# Mutating a minibinder against a Roadblock/LAMTOR2 protein

The target is a Roadblock/LAMTOR2 domain-containing protein from Hanseniaspora, or possibly one domain of it.

Target sequence: MSTPTIINAKALHTVFKESIKQHKYYNNSKNLNGIMLLTKTGTLLFNTFDDSKTVSNDILNFISLLIASNYSQEEIVIEKINDKLIGIQSYEINLNLNSNNQQLLYNMCCCNIPDSDLILVYLSKIDQLELGALKMIITTDIDLYTSLYGYKV

Starting binder sequence: VNEKILALLEYLLDNEGDLEQAVELLAEYFVNQVRIYKKTGNYDPVVKVFSEYIKVFLKNNKEYYIEKMREEIKSKGDDDALELFDYIYKKLQ

Computed backbone of the complex, before any changes:
């Protein structure tokens, strides 16, 4: 049985390139550092996280499980974007890097992709984009992900 | 999701660099879970889940990582979380 190509890695890469380009120009070159795409059960499907060389794939998978767990239990703000309801959650997250034993804190904002089993995650270093800016960016960007609307795992 | 977290944690026991990172993440997650369940007044779900995580370390002689987790929780400044963690740890010894 062949599976339809609902999640196309090349198309996702194009969306991420466009999102990064828009954020750079829109926010005076302050940086969105990473985008992750998870299932609601915590499977990491795609990521562009810039600091991934300092975080192993096993740790990225662990982070994905924790984000998904929090999303199902934590306070989620419901907003209506273009007649679609999305649940938005944001907080600081510690993405420990091995350099000099210093913790790197990130601002994280995540939301469901409409009508899907997918969680979209935006990450920025704490000194780059503030939580409010991340929220604005992810809500503005949600229409870039229309090929993923309705995706069920 | 808890079963996937446990499985991955057990897998990481042989990789001390990744395990230390996972422990720091679990401490942050614990504090958040305490904050969530404080609103309900019932910490039993947190106690149940973290008892399983701490048992993984105890069964594998990794008490250093339990103490590391405690230090990370303490550093977050949440006295309620630290008190609950100490309660869980004491009950399992």
């Amino acid at each position: 049985m062949s599976t339809p190509t609902i999640i196309n890695a090349k198309a996702l890469h194009t969306v991420f390139k466009e999102s990064i380009k828009q954020h750079k120009y829109y926010n005076n070159s302050k940086n969105l550092n990473g985008i992750m795409l998870l299932t609601k059960t915590g499977t990491l499907l795609f990521n562009t996280f810039d600091d991934s060389k300092t975080v192993s794939n096993d740790i990225l998978n662990f982070i994905s499980l924790l984000i998904a767990s929090n999303y199902s239990q934590e306070e989620i703000v419901i907003e209506k974007i273009n007649d679609k309801l999305i649940g938005i959650q944001s907080y600081e997250i510690n993405l420990n890097l091995n350099s000099n034993n210093q913790q790197l804190l990130y601002n994280m904002c995540c939301c469901n992709i409409p009508d899907s089993d997918l969680i979209l995650v935006y990450l920025s270093k704490i000194d780059q984009l503030e939580l409010g800016a991340l929220k604005m960016i992810i809500t503005t960007d949600i229409d870039l992900y229309t090929s993923l609307y309705g995706y069920k795992v | 999701v808890n079963e996937k977290i446990l499985a991955l944690l057990e897998y990481l026991l042989d990789n001390e660099g990744d395990l230390e990172q996972a422990v720091e993440l679990l401490a942050e997650y614990f504090v958040n879970q305490v904050r969530i369940y404080k609103k309900t007044g019932n910490y039993d779900p947190v106690v149940k889940v973290f008892s399983e995580y701490i048992k993984v370390f105890l069964k594998n002689n990794k008490e250093y990582y339990i103490e590391k987790m405690r230090e990370e929780i303490k550093s977050k400044g949440d006295d309620d979380a630290l008190e609950l963690f100490d309660y869980i740890y004491k009950k399992l010894q």

Every structure and binding outcome here comes from prediction, and none has been measured.

## A22V and R35A

In the binder's second helix, A22 rests against target F62, while R35 has no steady partner. Would you keep the A22V/R35A variant or drop it?

Drop it; predicted binding suffers badly, and no reliable complex emerges. Branched valine may crowd F62 where alanine fits, although R35A could share the blame. The starting design remains the parent sequence.

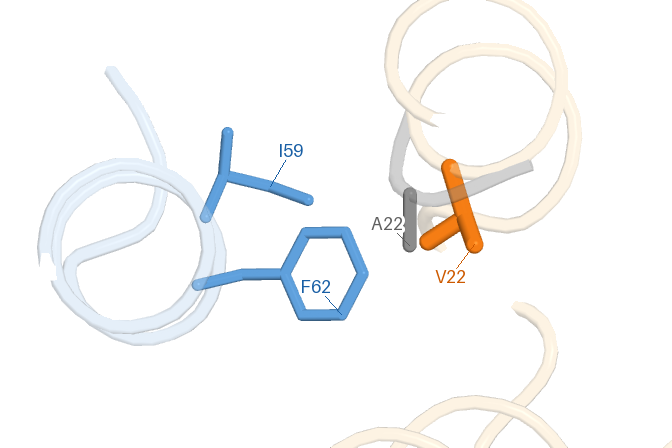
Binder mutation A22V near target I59 and F62, with the old side chain gray, the new one orange and target residues blue. Here and below, any dashes link polar atoms that lie close in one sampled model; the text goes by what most predictions agree on, which may be fewer bonds.

## K4F and I36L

Binder K4, in the first helix, hydrogen-bonds to target T41 and touches L65. Binder I36, in the second, contacts target E74. Is the K4F/I36L variant an improvement over the parent sequence?

No, it is predicted to be a large step backward. Without a trustworthy pose, the cause is uncertain: a rigid ring may fit poorly beside the target's T41 loop, or leucine may be the wrong shape near E74.

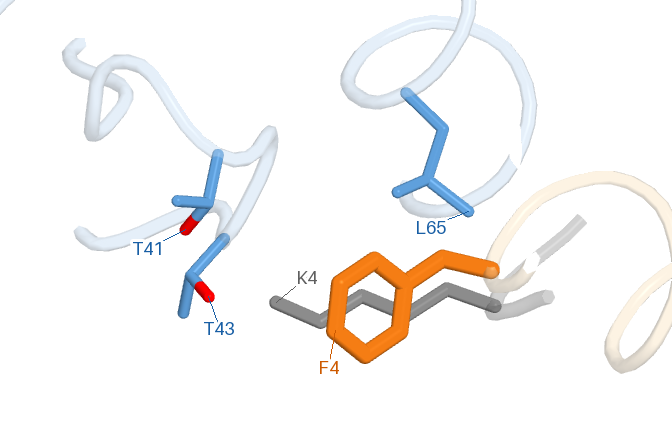
Binder mutation K4F beside target T41, T43 and L65.

## K4E and E24F

This variant reverses the charge of binder K4, the partner of target T41, and replaces second-helix E24, which hydrogen-bonds to target N96. Is the pair bad news for binding?

No, it is predicted to be neither good nor bad, so the parent sequence stays. E4 and F24 lose those hydrogen bonds but still touch target L65 and N96, respectively, and binder E28 gains a bond to target N94. The lost bonds seem dispensable, or are compensated.

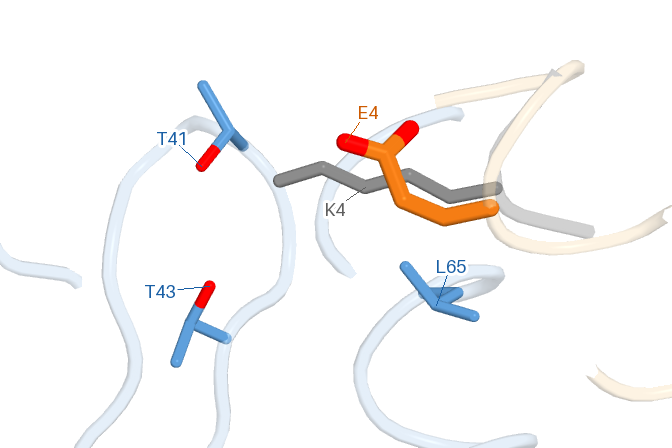
Binder mutation K4E beside target T41, T43 and L65.

## Y11L and K39P

Binder Y11 lies against target D58 from the first helix, while K39, in the second, makes no lasting contact. Are Y11L and K39P deleterious to binding?

Yes, the prediction is that together they are. L11 no longer holds on to D58. Binder N32 gains a hydrogen bond to target E74, but those from binder K4 to the target's T41 backbone and from binder Q33 to target N70 vanish. Proline may distort the helix, adding to the cost of losing tyrosine.

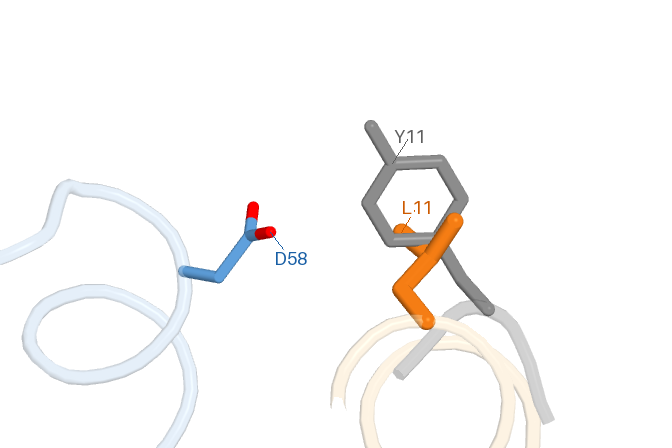
Binder mutation Y11L next to target D58.

## K4R and L25N

Binder K4 bonds to target T41, and L25, midway along the second helix, nestles against target F62 and I63. Are K4R and L25N tolerated without loss of affinity?

No, predicted affinity falls sharply, and the binder finds no convincing position. Arginine keeps the charge, though it is bulkier. The likelier culprit is asparagine, whose polar amide is a poor substitute for leucine on a hydrophobic patch.

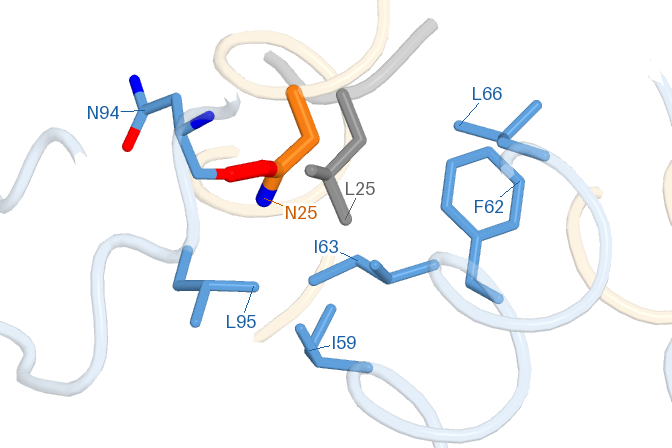
Binder mutation L25N among target I59, F62, I63, L66, N94 and L95.

## V1M and E28S

At the binder's N-terminus, V1 touches target T41, L65 and S69. Second-helix E28 leans on target N94. Would V1M and E28S compromise the binder's hold?

Unlikely; the hold is predicted to tighten, and this variant becomes the parent sequence. M1 keeps valine's contacts and adds target A68, while S28 only grazes N94. Binder I5 now reaches target L66, and binder L12 reaches target F62. Better hydrophobic packing plausibly outweighs the hydrogen bonds lost by binder K4 and E24, though neither mutation is tested alone.

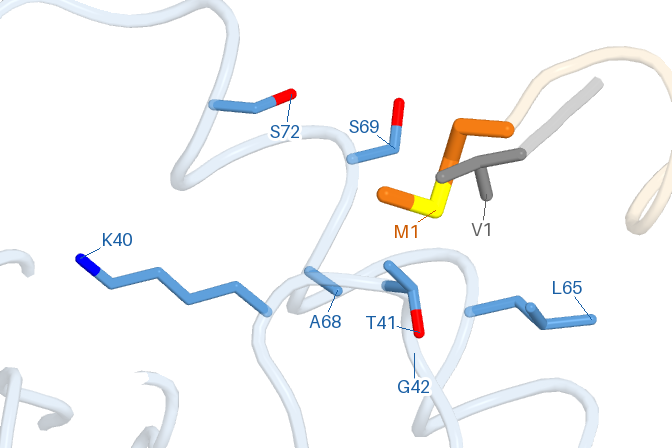
Binder mutation V1M among target K40, T41, G42, L65, A68, S69 and S72.

## M1K and I5V

Binder M1 spans target T41, L65, A68 and S69, and first-helix I5 meets target F62, L65 and L66. Would you keep the M1K/I5V variant or drop it?

Drop it; modelled binding is far weaker. V5 retains isoleucine's partners, but K1 touches only S69, and binder Y29 loses its hydrogen bond to that serine. New bonds to the target backbone at E92 and N94 do not rescue it. The charged lysine probably fails to replace methionine's nonpolar packing.

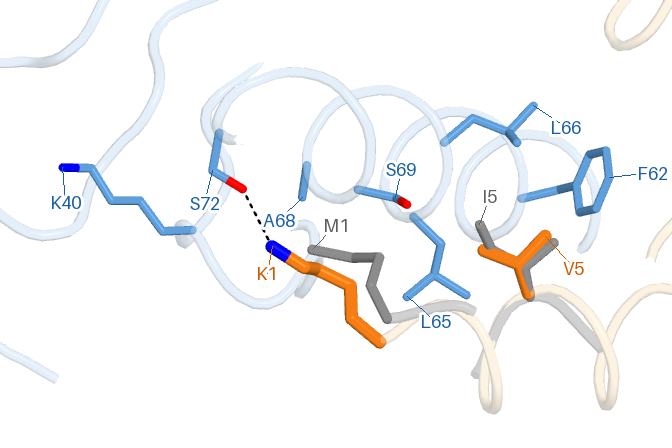
Binder mutations M1K and I5V near target K40, F62, L65, L66, A68, S69 and S72.

## L8A and E24V

Binder L8, in the first helix, contacts target N61, F62 and L65, whereas E24 now just brushes target N94 and Q103. Does the L8A/E24V variant improve on the parent sequence?

Yes, it is a predicted improvement and becomes the new parent sequence. A8 touches only F62, and V24 settles against N94. Binder R35 gains a salt bridge to target E74, binder N32 replaces Q33 in bonding to target N70, and binder K4 recovers its bond to the target's T41 backbone. Binder D18 loses a bond to target S56 but escapes the like charge of target D58. Smaller side chains may let the helices seat better, though the credit belongs to the pair.

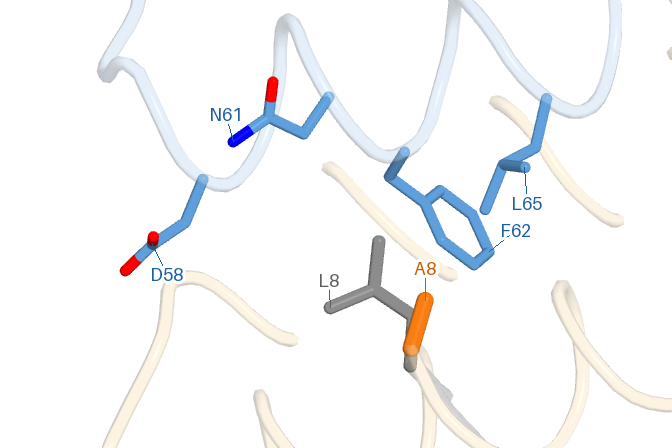
Binder mutation L8A near target D58, N61, F62 and L65.

## Y29D and E72K

From the binder's second helix, Y29 covers target L66, S69 and N70 and hydrogen-bonds to S69. Binder E72, in the fourth helix, skims target N94. Are Y29D and E72K bad news for binding?

Yes, very bad news in the prediction. D29 touches only L66, K72 scarcely meets target Q103, and binder N32 and Y37 lose their bonds to target N70 and Q73. Short, charged aspartate probably cannot replace the ring's broad contact.

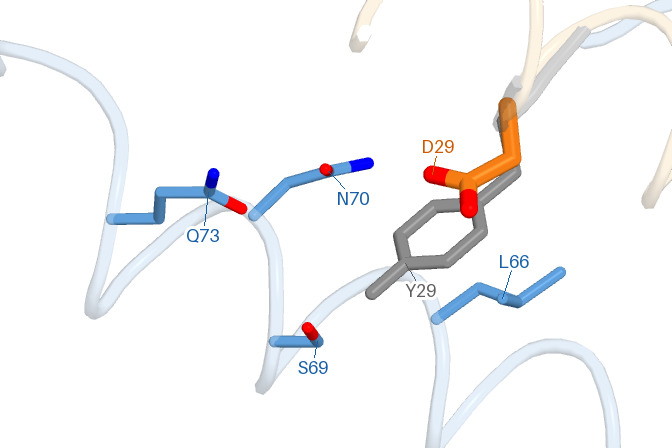
Binder mutation Y29D facing target L66, S69, N70 and Q73.

## L26N and Y29R

Binder L26 sits against target F62, one helical turn from Y29 and its bond to target S69. Are L26N and Y29R deleterious?

Yes, severely so for predicted binding, and no dependable complex forms in the model. Arginine offers length and hydrogen bonding, but the pair likely brings too much polarity to target F62 and L66.

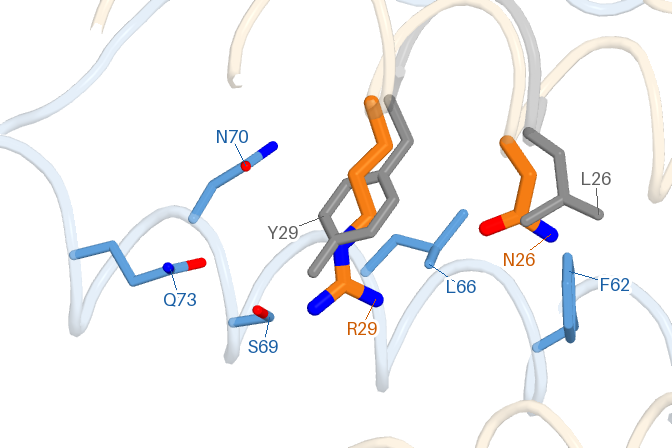
Binder mutations Y29R and L26N, laid onto the parent sequence's pose, near target F62, L66, S69, N70 and Q73.

## I5K and A22H

Binder I5 touches target F62 and L66, and binder A22 meets F62 from the other helix. Are I5K and A22H tolerated without loss of affinity?

No, much of the predicted affinity is lost, along with any credible pose. Lysine would put a charge against hydrophobic residues, and histidine, like valine earlier, may be too large for position 22. Either could suffice.

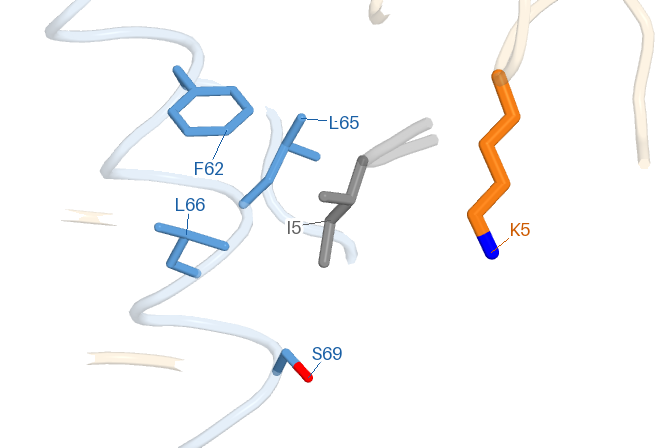
Binder mutation I5K, laid onto the parent sequence's pose, near target F62, L65, L66 and S69.

## V56L and K76N

Binder V56, in the third helix, has no regular target contact, and fourth-helix K76 only grazes target N94. Would V56L and K76N compromise the hold?

Unlikely; the predicted hold stays about the same, and the parent sequence is retained. Neither new residue engages the target steadily, which probably explains the indifference despite small contact shifts elsewhere.

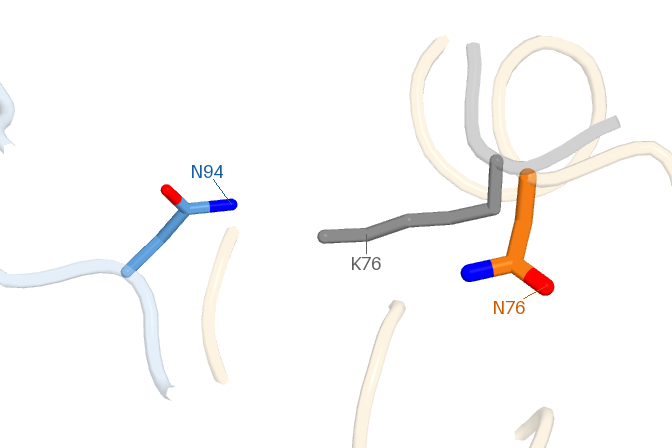
Binder mutation K76N near target N94.

## L12F and S75G

Binder L12, in the first helix, contacts target D58, I59 and F62, while fourth-helix S75 has no steady partner. Would you keep the L12F/S75G variant or drop it?

Either way; predicted binding hardly shifts, so the parent sequence stands. F12 meets the same target residues, and G75 stays off the interface. Binder Y11 gains a hydrogen bond to D58, while binder L26 loses F62. Position 12 apparently has room for a ring without profiting from it.

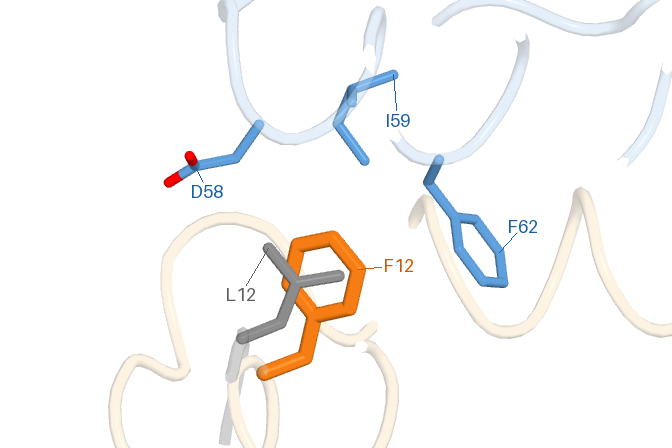
Binder mutation L12F against target D58, I59 and F62.

## E20R and A22G

In the binder's second helix, E20 makes no lasting contact and A22 rests on target F62. Is the E20R/A22G variant an improvement?

No, its predicted binding is on par, and it is not carried forward. R20 finds no partner, and G22 only brushes target I59 and F62. Binder I5 and L26 slip off F62 as binder L9 arrives. Beside the valine and histidine results, this suggests that smallness matters more at position 22 than the contact itself.

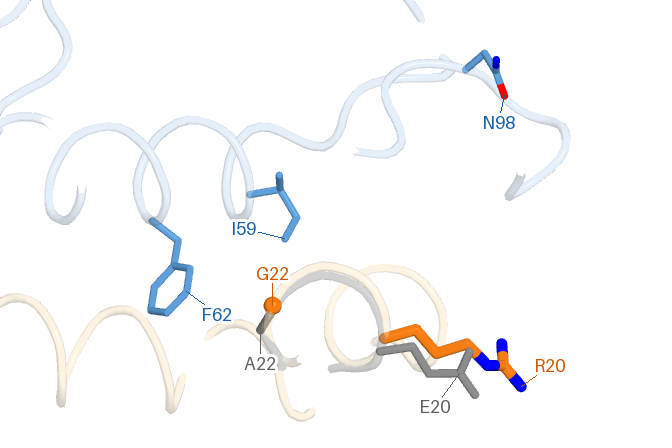
Binder mutations A22G and E20R near target I59, F62 and N98.

## L26M and Y29L

Binder L26 touches target F62, and binder Y29 spans target L66, S69 and N70. Is substituting the hydrophobic pair L26M and Y29L bad news?

Yes, predicted binding is far worse. M26 keeps F62, but L29 touches target L66 and Y91, abandoning S69 and N70. The binder's N-terminal region also loses contacts with target T41, F62 and L65. Hydrophobicity alone seems insufficient at position 29, where tyrosine supplies both a ring and a hydroxyl.

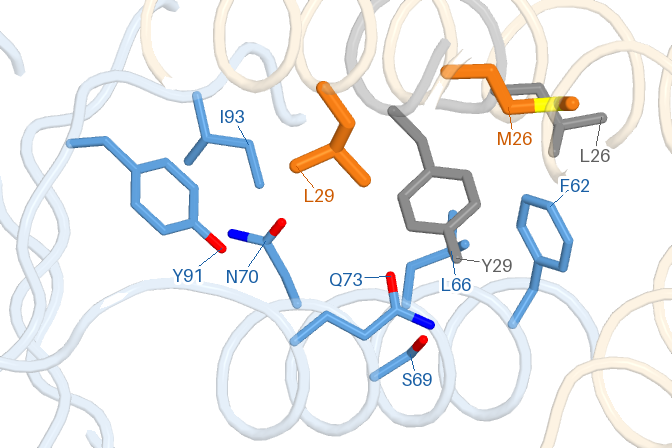
Binder mutations Y29L and L26M near target F62, L66, S69, N70, Q73, Y91 and I93.

## L26F and I36V

Binder L26 meets target F62, and I36, farther along the same helix, meets target E74. Are L26F and I36V deleterious?

Yes, they weaken predicted binding. F26 adds target L66 and V36 keeps E74, but binder I5 loses target F62, binder Q21 loses target L95, and binder D18 again approaches the like charge of target D58. The ring may push its neighbors aside, although valine's effect cannot be separated.

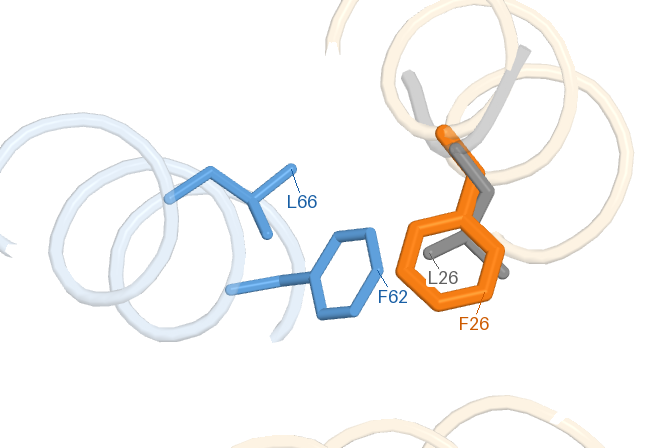
Binder mutation L26F against target F62 and L66.

## L9P and Q21H

First-helix L9 of the binder lightly touches target F62. Second-helix Q21 contacts target I59, L95 and N96 and hydrogen-bonds to the N96 backbone. Are L9P and Q21H tolerated?

No, predicted affinity drops steeply, leaving no well-defined complex. Proline probably disrupts the first helix, and histidine may not reproduce glutamine's reach to the backbone.

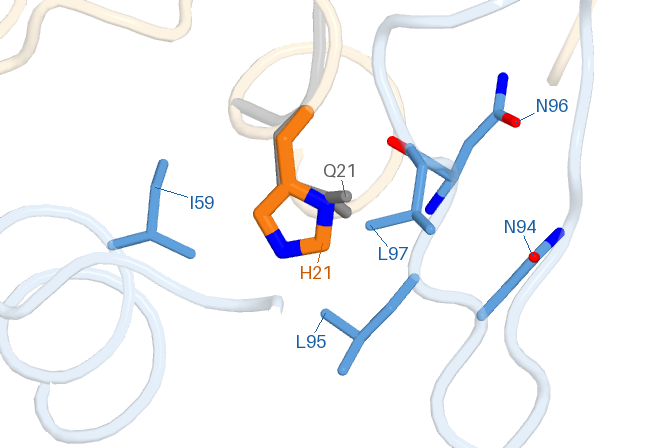
Binder mutation Q21H, laid onto the parent sequence's pose, near target I59, N94, L95, N96 and L97.

## Q21P and E72R

Binder Q21 bridges target I59 and the L95–N96 strand, while binder E72 hardly meets target N94. Would Q21P and E72R compromise the hold?

Yes, the predicted hold is much weaker. P21 touches only N96, without the hydrogen bond, and R72 merely skims target N94 and Q103. Binder D18 loses target I59, and binder Y37 loses its bond to target Q73. Removing glutamine's bridge is the likeliest cause, though both variants with a positive residue at 72 fare badly.

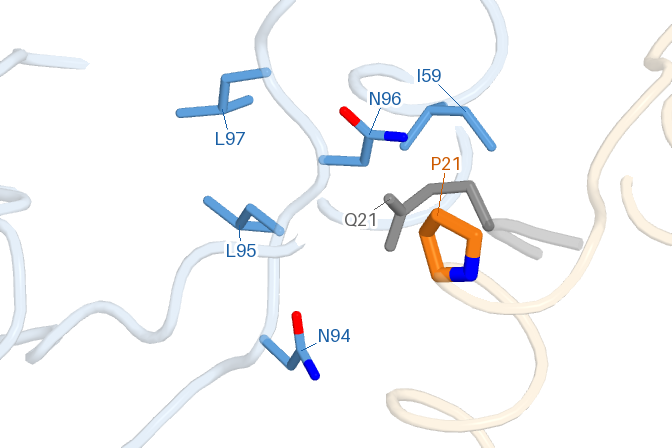
Binder mutation Q21P near target I59, N94, L95, N96 and L97.

## What the target wants

The best design carries V1M, L8A, E24V and E28S. It is predicted to bind far better than the start, with a confidently modelled interface.

Final binder sequence: MNEKILAALEYLLDNEGDLEQAVVLLASYFVNQVRIYKKTGNYDPVVKVFSEYIKVFLKNNKEYYIEKMREEIKSKGDDDALELFDYIYKKLQ

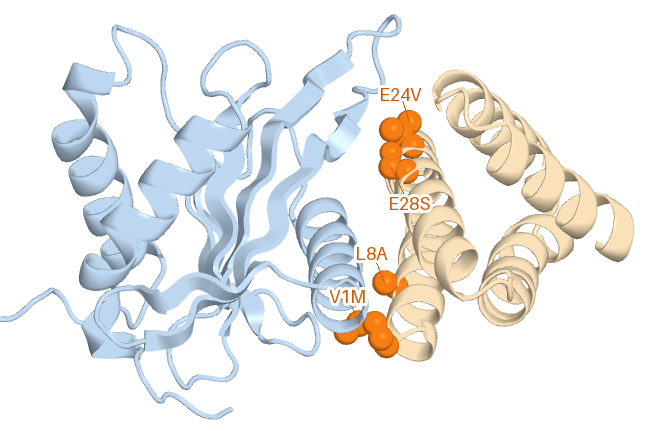
The final complex, with the target pale blue, the binder pale orange and side chains that differ from the start shown as orange spheres.

The predictions favor a well-fitted hydrophobic face over target I59, F62, I63 and L66, supplied by binder I5, L12, L25 and L26. They favor alanine at binder position 8, alanine or glycine at 22, and methionine at 1, reaching target L65 and A68. Position 12 accepts leucine or phenylalanine, and valine at 24 and serine at 28 suit the edge beside target N94.

Around that core, the models favor binder Y29 for covering target L66 while bonding to S69, and binder Q21 for reaching the target's N96 backbone. Binder N32, Q33, R35 and Y37 provide polar partners for target N70, Q73 and E74, with binder I36 alongside. The hydrogen bonds of binder K4 appear less essential.

Since the mutations come in pairs, each preference is an inference. Overall, the predictions argue against charged or polar residues on the hydrophobic face, extra bulk at binder positions 22 and 26, replacing Q21 or Y29, and proline in the contacting helices.